Scientist: The target is acylphosphatase, with this sequence: MKNVGAHALIEGRVQGVCFRMDTRRAALERNVMGWVRNLPDGRVEALFEGKESDVKSMLKWCESGPVLASVRKVTVDWRDYTGKFDSFEIVFW

The starting design is this minibinder: SEFDESPEGQRIFAEIERKEQVALRLLAALQAAVASGASEGEIARLKRELKRTAKEIYDLFMNNEAFSKNTREKNKAGYEQLMRAIDALR

Co-folded model of the target and the binder:
């Protein structure tokens, strides 16, 4: 069982549609830790850490997002697991 | 869960999200104004408006018991970092 990190950049109509709140719910359901925030350029940025299968499931969820979102592209950068997150947080800044 | 399951928490989060959208547009405008060499007066105005909106968001986090202590502390640190970043833009 391998723990991984994934940095995701999510493009589309993804801000102002409760994307971050639903991301948090989806991450906690999957035992994925990390954070999500809105970027000034209109993208959503997230860091996901957990078991590889759970993080992959989380990234698959990001391809659709919440009902009101229209996700155009998810760009993933795989990273080493740090283990420093004990929850999944919405970050505003 | 913190506040995202209650109707009150959802309403407050939606208000914060609306204000955040204003703040993000102001930040983008400020960054563009600096990059294009806009007047000191225009940059100062954008800084003031961005700081005011960020303070409104901060107050909603700090004055609402629907948010956990951990969530408030995380957003306070982010707010303070944002204020320093705004002051650094010329």
């Amino acid at each position: 069982m391998k723990n991984v990190g994934a940095h995701a950049l999510i493009e589309g109509r993804v801000q102002g549609v409760c994307f971050r709140m639903d991301t948090r719910r989806a991450a906690l359901e999957r035992n994925v830790m990390g954070w999500v925030r809105n970027l000034p350029d209109g993208r959503v940025e997230a860091l996901f850490e957990g078991k590889e299968s759970d993080v992959k499931s989380m990234l698959k969820w990001c391809e659709s997002g919440p009902v009101l979102a229209s996700v155009r592209k998810v760009t993933v950068d795989w990273r080493d697991y740090t283990g420093k997150f004990d929850s999944f947080e919405i970050v505003f800044w | 869960s913190e506040f995202d399951e209650s109707p009150e928490g959802q309403r407050i989060f939606a208000e914060i999200e609306r204000k955040e959208q204003v703040a993000l547009r102001l930040l983008a405008a400020l960054q563009a104004a600096v990059a294009s060499g806009a007047s000191e007066g225009e940059i100062a105005r954008l800084k003031r408006e961005l700081k005011r909106t960020a303070k409104e968001i901060y107050d909603l986090f700090m004055n609402n018991e629907a948010f956990s202590k951990n969530t408030r502390e995380k957003n306070k640190a982010g707010y303070e970092q944002l204020m320093r970043a705004i002051d650094a833009l010329r």

All structures and outcomes here are computed predictions, with nothing measured in a lab.

Does E2D+F67K reduce the binder's affinity for the target?

Colleague: No, predicted affinity increases. Both edits sit in binder loops. Asp2 gives up Glu2's faint contact with target Arg24, while Lys67 makes a backbone hydrogen bond to target Glu89, where Phe67 had no lasting partner. The pose shifts, and target Phe92 trades contacts on the binder's first helix for Ile57 and Tyr58 on its second. Neither edit can be credited alone, and the pair becomes the incumbent.

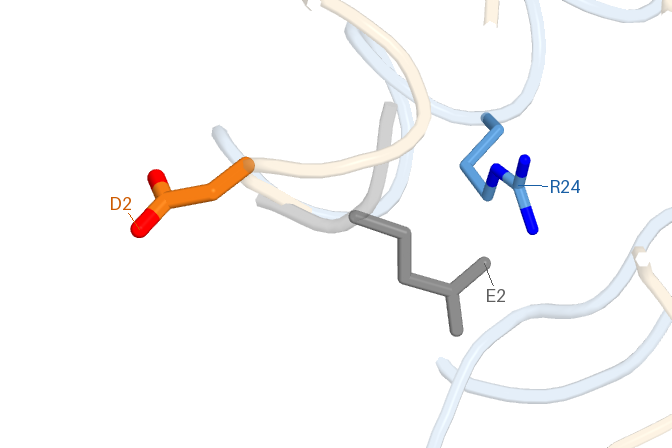
E2D is shown with target Arg24, with the old side chain gray, the new one orange and the target blue. These views use one predicted model apiece and draw its polar contacts as dashes; the discussion ignores those that don't recur across predictions.

Scientist: How would you summarise the effect of N75W on binding?

Colleague: Reduced binding is predicted, so the incumbent stays. Asn75, in the binder's third helix, rests against target Val91 and Phe92 and hydrogen bonds to the Phe92 backbone. With tryptophan, the binder cannot be placed reliably. The large ring plausibly disrupts that close polar fit.

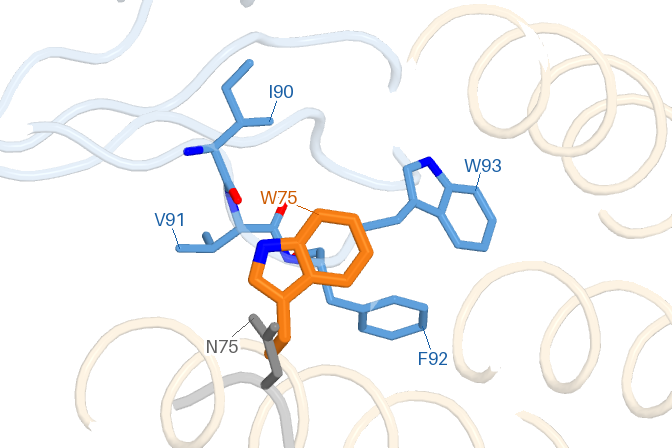
N75W is laid onto the earlier pose beside target Val91, Phe92 and Trp93.

Scientist: Is E17I+A54G a stronger or weaker binder than the incumbent?

Colleague: Much weaker in the prediction, and it is dropped. Binder Glu17, in the first helix, had a salt bridge to target Arg20 and a hydrogen bond to the target's Cys18 backbone, neither of which an isoleucine side chain can make. Binder Ala54 only grazed target Phe92, but glycine could loosen the second helix. The variant's pose is uncertain, and either edit could be responsible.

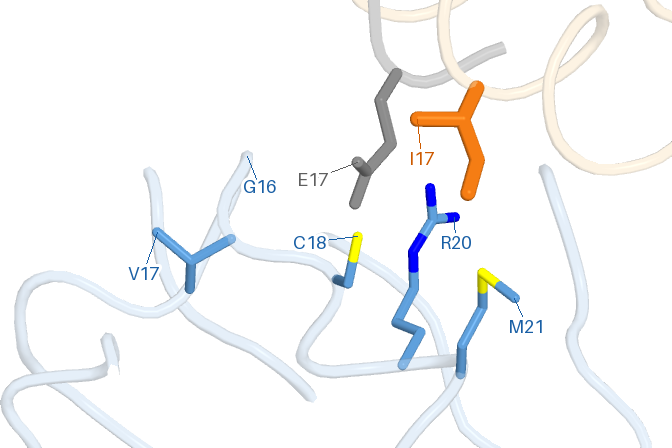
E17I is shown with target Gly16, Cys18 and Arg20.

Scientist: Does F61W reduce affinity?

Colleague: Yes, modelled affinity decreases, so Phe61 stays. From the binder's second helix, it lies against target Ile90, Val91 and Phe92, whereas tryptophan keeps only Ile90. Binder Ser68, Thr71 and Leu82 also lose contacts along the target's tail, suggesting that the bigger ring disturbs the surrounding fit.

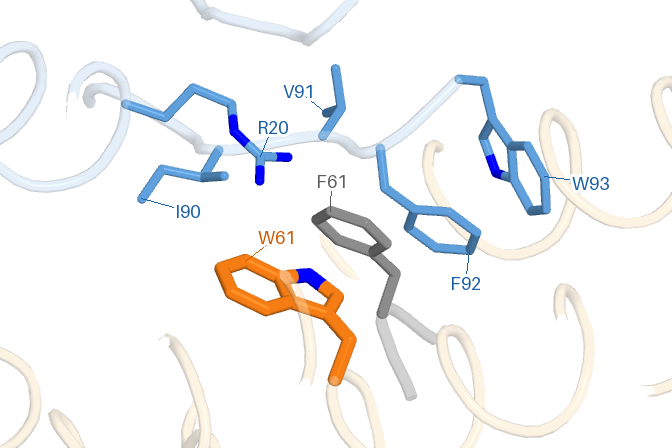
F61W is shown with target Ile90, Val91 and Phe92.

Scientist: What is the binding consequence of E20V+Y58I?

Colleague: Greatly reduced binding is expected, and neither edit is kept. In the binder's first helix, Glu20 paired with target Arg20, hydrogen bonded to target Asn38 and touched target Trp93. In its second, Tyr58 leaned on target Phe92. The edits remove a charge and an aromatic ring together, and no dependable pose emerges to show which matters more.

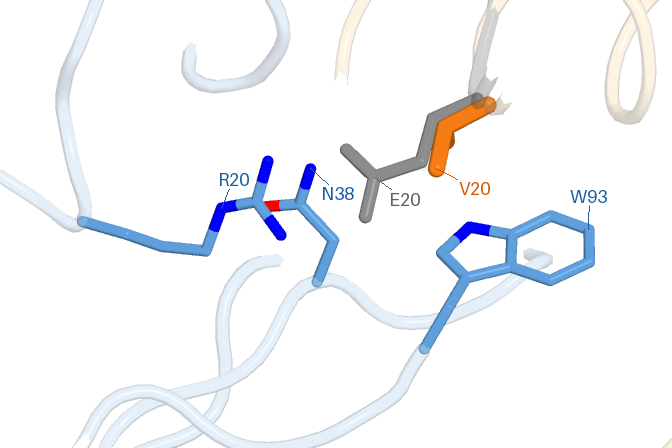
E20V is laid onto the earlier pose beside target Arg20, Asn38 and Trp93.

Scientist: Is D4L stronger or weaker than the incumbent?

Colleague: Stronger, as predicted, and it becomes the incumbent. In the binder's opening loop, Asp4 formed a salt bridge with target Arg24. Leucine instead nestles against target Met21 and Arg24, while binder Asp2 takes over the bridge. The design seems to gain hydrophobic contact while keeping the charge pairing.

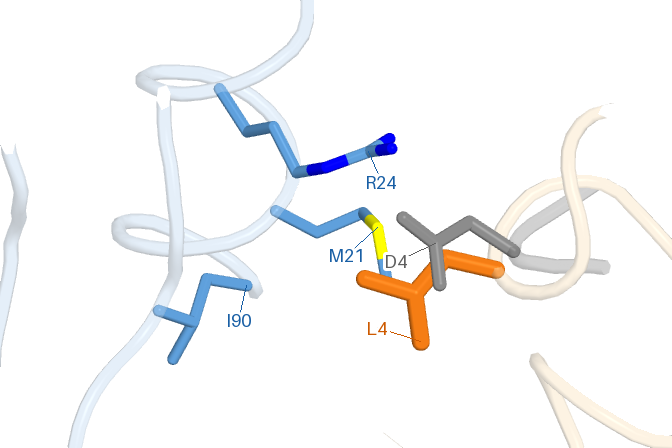
D4L is shown with target Met21, Arg24 and Ile90.

Scientist: Does E65F+N70I lower affinity?

Colleague: No, computed affinity rises sharply, and both edits carry forward. Binder position 65, in the second helix, only skims the target before and after. In the third helix, Asn70 hardly reached target Lys84 and Phe85, but Ile70 sits against both. Isoleucine suits that ring and lysine's hydrocarbon stem, a likely explanation, although this step does not isolate it. The gain comes despite binder Glu17 losing its bridge to target Arg20, and binder Glu20 its bond to target Asn38.

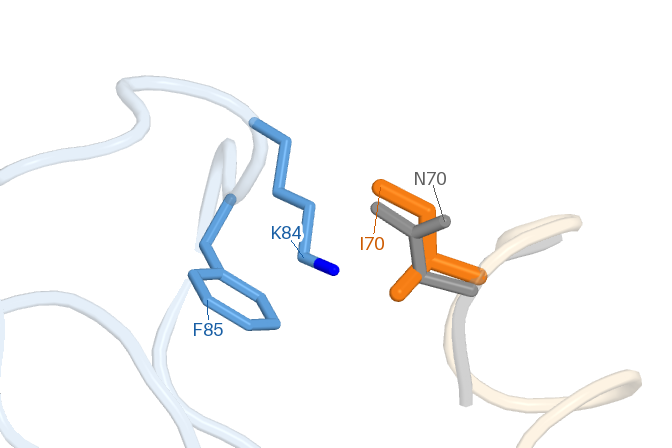
N70I is shown with target Lys84 and Phe85.

Scientist: Summarise what E20M+K74S does to binding.

Colleague: Predicted binding falls steeply, so the incumbent holds. Binder Met20 touches target Phe92 and Trp93 but cannot keep glutamate's salt bridge to target Arg20. In the third helix, Lys74 lay against target Trp35 and Val91, while the short serine finds no stable contact. Binder Ala23 and Leu24 also leave target Trp93. Either edit may contribute.

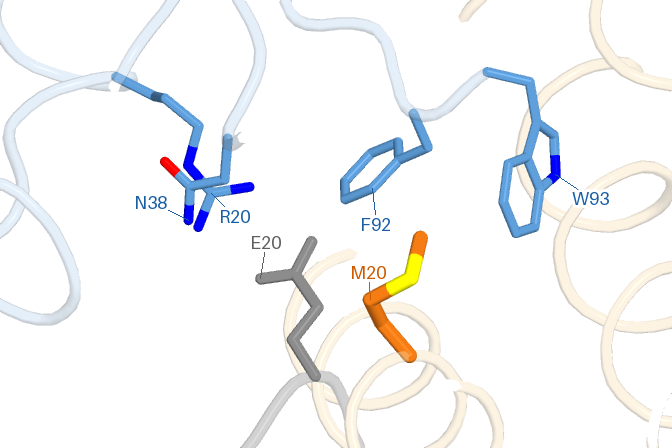
E20M is shown with target Arg20, Phe92 and Trp93.

Scientist: Is E5R a stronger or weaker binder?

Colleague: Weaker in the model, so it is set aside. Glu5, in the binder's opening loop, makes a salt bridge with target Arg25. Arginine loses it and merely brushes target Arg24. A positive charge is probably a poor match for these neighbouring arginines.

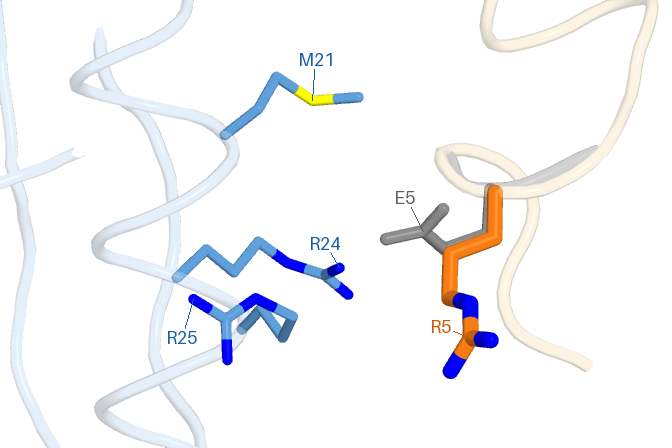
E5R is shown with target Met21, Arg24 and Arg25.

Scientist: Does L4D reduce affinity in this background?

Colleague: Yes, predicted affinity drops a long way, and Leu4 stays. The restored aspartate still touches target Met21 and Arg24 and forms a salt bridge with the latter, while binder Glu17 regains polar contacts. Those contacts alone don't explain the drop, but both directions of this swap favor leucine, perhaps because covering methionine with a charged group is costly.

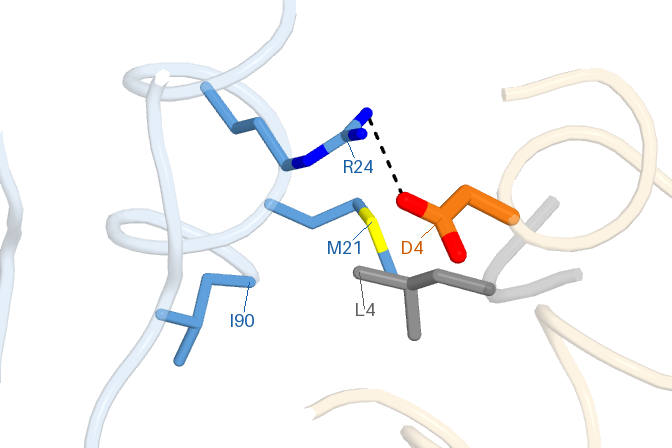
L4D is shown with target Met21, Arg24 and Ile90.

Scientist: What does F61Y+G78R mean for binding?

Colleague: Reduced binding is computed, so neither is kept. Binder Tyr61 retains phenylalanine's packing and adds a hydrogen bond to target Arg20. In the third helix, Gly78 scarcely met the target's tail, whereas Arg78 contacts its Phe92 and bonds to its Trp93 backbone. But the arginine also approaches target Arg37. Repulsion may outweigh the additions, though the tyrosine could carry a cost too.

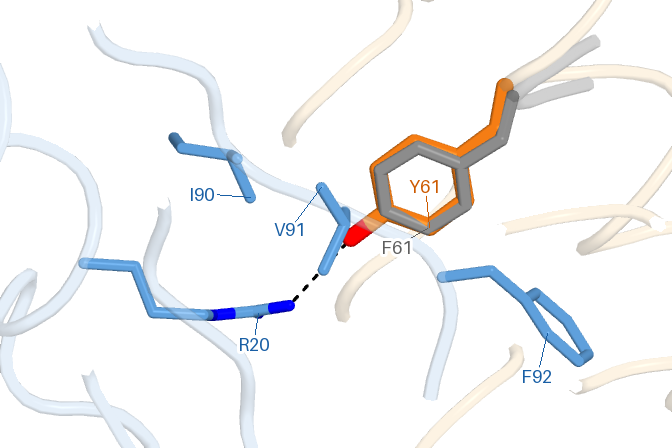
F61Y is shown with target Arg20, Ile90, Val91 and Phe92.

Scientist: Is K74Y stronger or weaker than the incumbent?

Colleague: Neither, it is predicted to be about on par, and Lys74 stays. Tyrosine keeps the contact with target Trp35, exchanges target Val91 for Phe85 and removes a positive charge near target Arg37. These changes may roughly cancel.

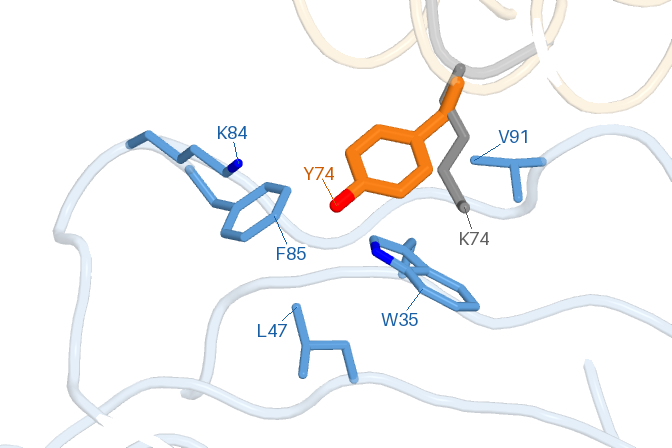
K74Y is shown with target Trp35, Phe85 and Val91.

Scientist: Does T71P+N75L reduce affinity?

Colleague: Yes, expected affinity decreases greatly, and the pair is dropped. Binder Thr71 hydrogen bonded to target Glu89, a contact that proline loses while possibly distorting the third helix. Binder Leu75 still meets target Phe92 but lacks asparagine's bond to its backbone. The step cannot separate these losses.

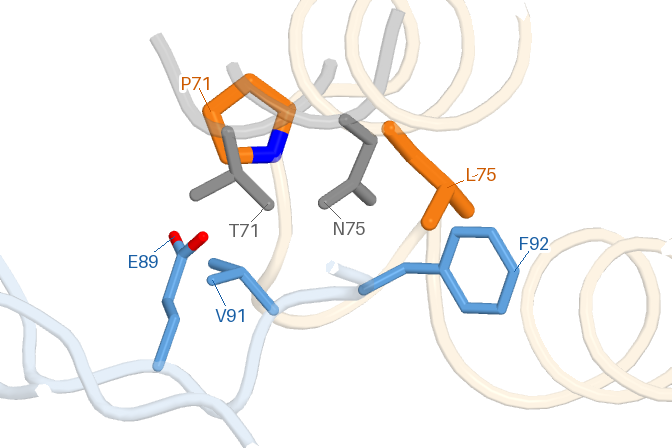
T71P+N75L is shown with target Glu89, Val91 and Phe92.

Scientist: Sum up the binding effect of F61I+N75A.

Colleague: Far poorer binding is predicted, leaving the incumbent in place. Binder Ile61 keeps target Phe92 but loses Ile90 and Val91, which phenylalanine reached. Binder Ala75 forfeits the backbone hydrogen bond and only grazes the target's tail. The pose shifts, and binder Glu20, Ala23 and Leu24 lose target Trp93. Together, the smaller side chains seem unable to hold the tail as before.

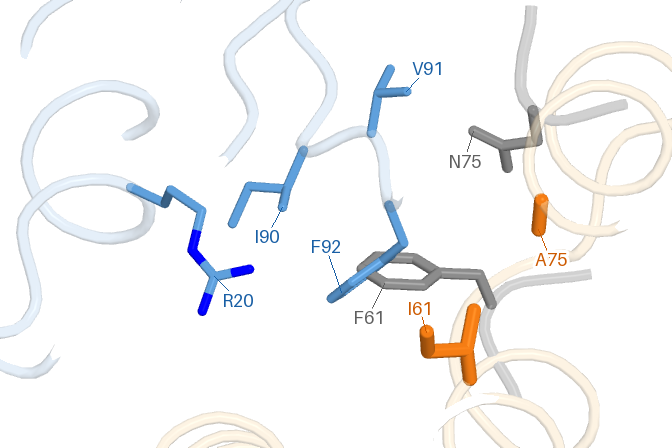
F61I+N75A is shown with target Ile90, Val91 and Phe92.

Scientist: Is T71R+L82Y stronger or weaker?

Colleague: Much weaker by prediction, so it is discarded. Both edits lie in the binder's third helix. Arg71 replaces threonine's hydrogen bond to target Glu89 with a salt bridge. Leu82 touched target Phe92 and Trp93, whereas Tyr82 touches target Pro40 and Trp93, the very partners binder Leu24 loses. Tyrosine may crowd out that leucine, though arginine's share is unknown.

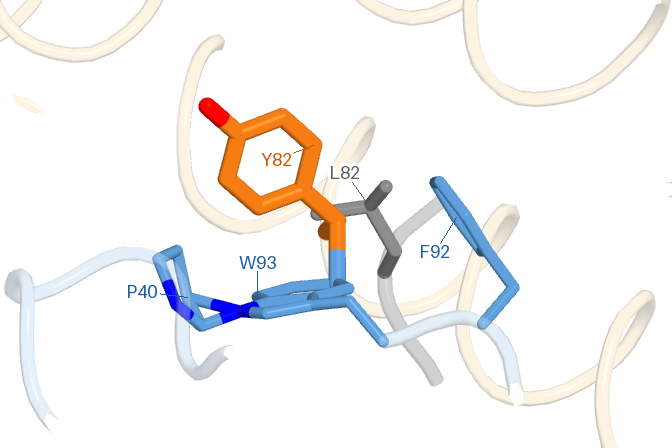
L82Y is shown with target Pro40, Phe92 and Trp93.

Scientist: Does E17Q+N75E lower affinity?

Colleague: Yes, modelled affinity falls markedly, and the incumbent stands. Binder position 17 has only glancing contact with target Arg20 either way. Binder Glu75 bonds to the backbone of target Trp93 as well as Phe92, but binder Glu20 and Leu24 lose Trp93. A partly buried negative charge may unsettle the tail, though the edits are not separated.

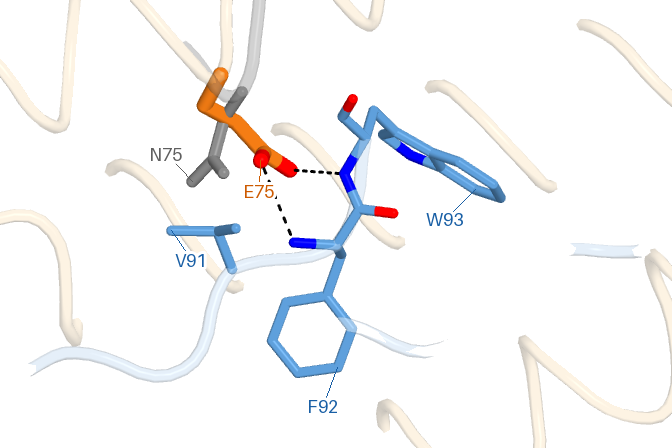
N75E is shown with target Val91, Phe92 and Trp93.

Scientist: What is the binding consequence of E20L?

Colleague: Severely reduced binding is predicted, so Glu20 stays. Leucine loses the salt bridge to target Arg20 and rests on target Phe92 instead of Trp93. Binder Glu17 picks up a bridge to that arginine without rescuing the design. This single edit suggests that position 20 needs its acid, consistent with the paired edits that put valine or methionine there.

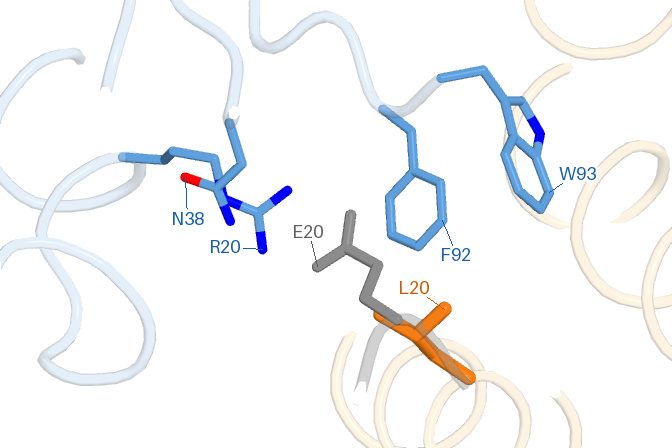
E20L is shown with target Arg20, Phe92 and Trp93.

Scientist: Is K74H stronger or weaker than the incumbent?

Colleague: Neither, its computed binding is about level, and it is not adopted. Like lysine, histidine lies against target Trp35 and Val91. Easing the charge near target Arg37 brings no clear benefit, so packing may matter more than charge here.

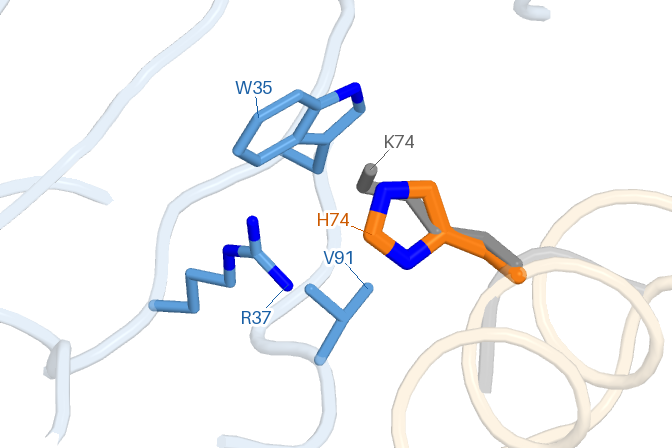
K74H is shown with target Trp35, Arg37 and Val91.

Scientist: Which design ranks best overall?

Colleague: The one carrying E2D+D4L+E65F+F67K+N70I. It is predicted to bind far better than the start, with a confidently modelled interface. Its sequence is: SDFLESPEGQRIFAEIERKEQVALRLLAALQAAVASGASEGEIARLKRELKRTAKEIYDLFMNNFAKSKITREKNKAGYEQLMRAIDALR

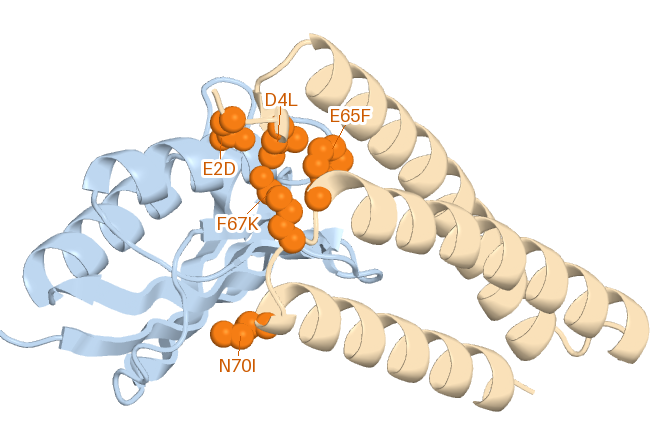
The whole final complex is shown with the target pale blue, the binder pale orange and the side chains that differ from the start as orange spheres.

Scientist: What does this target want from a binder?

Colleague: The predictions favor a snug, mostly hydrophobic cradle for the target's tail, Ile90 to Trp93. Binder Phe61 does better there than tryptophan, and is joined by Phe13, Ala23, Leu24, Ile57, Tyr58, Tyr79 and Leu82. Compact, neutral polar groups complete the fit, with binder Asn75 bonding to the target's Phe92 backbone and binder Thr71 to target Glu89.

They also favor acids facing the target's helical arginines: binder Glu20 for Arg20, Glu5 for Arg25 and Asp2 for Arg24. At the edges, they favor hydrophobic side chains, with binder Leu4 on target Met21 and, probably, binder Ile70 on target Lys84 and Phe85. Binder position 74 accepts lysine, tyrosine or histidine, all of which reach target Trp35.

The predictions argue against aspartate at binder position 4, arginine at 5, a hydrophobic residue at 20 and tryptophan at 61 or 75. Paired edits also cast doubt on proline at 71, arginine at 78 and tyrosine at 82. An added salt bridge or hydrogen bond does not ensure better predicted binding, especially when the packing around the target's tail is disturbed.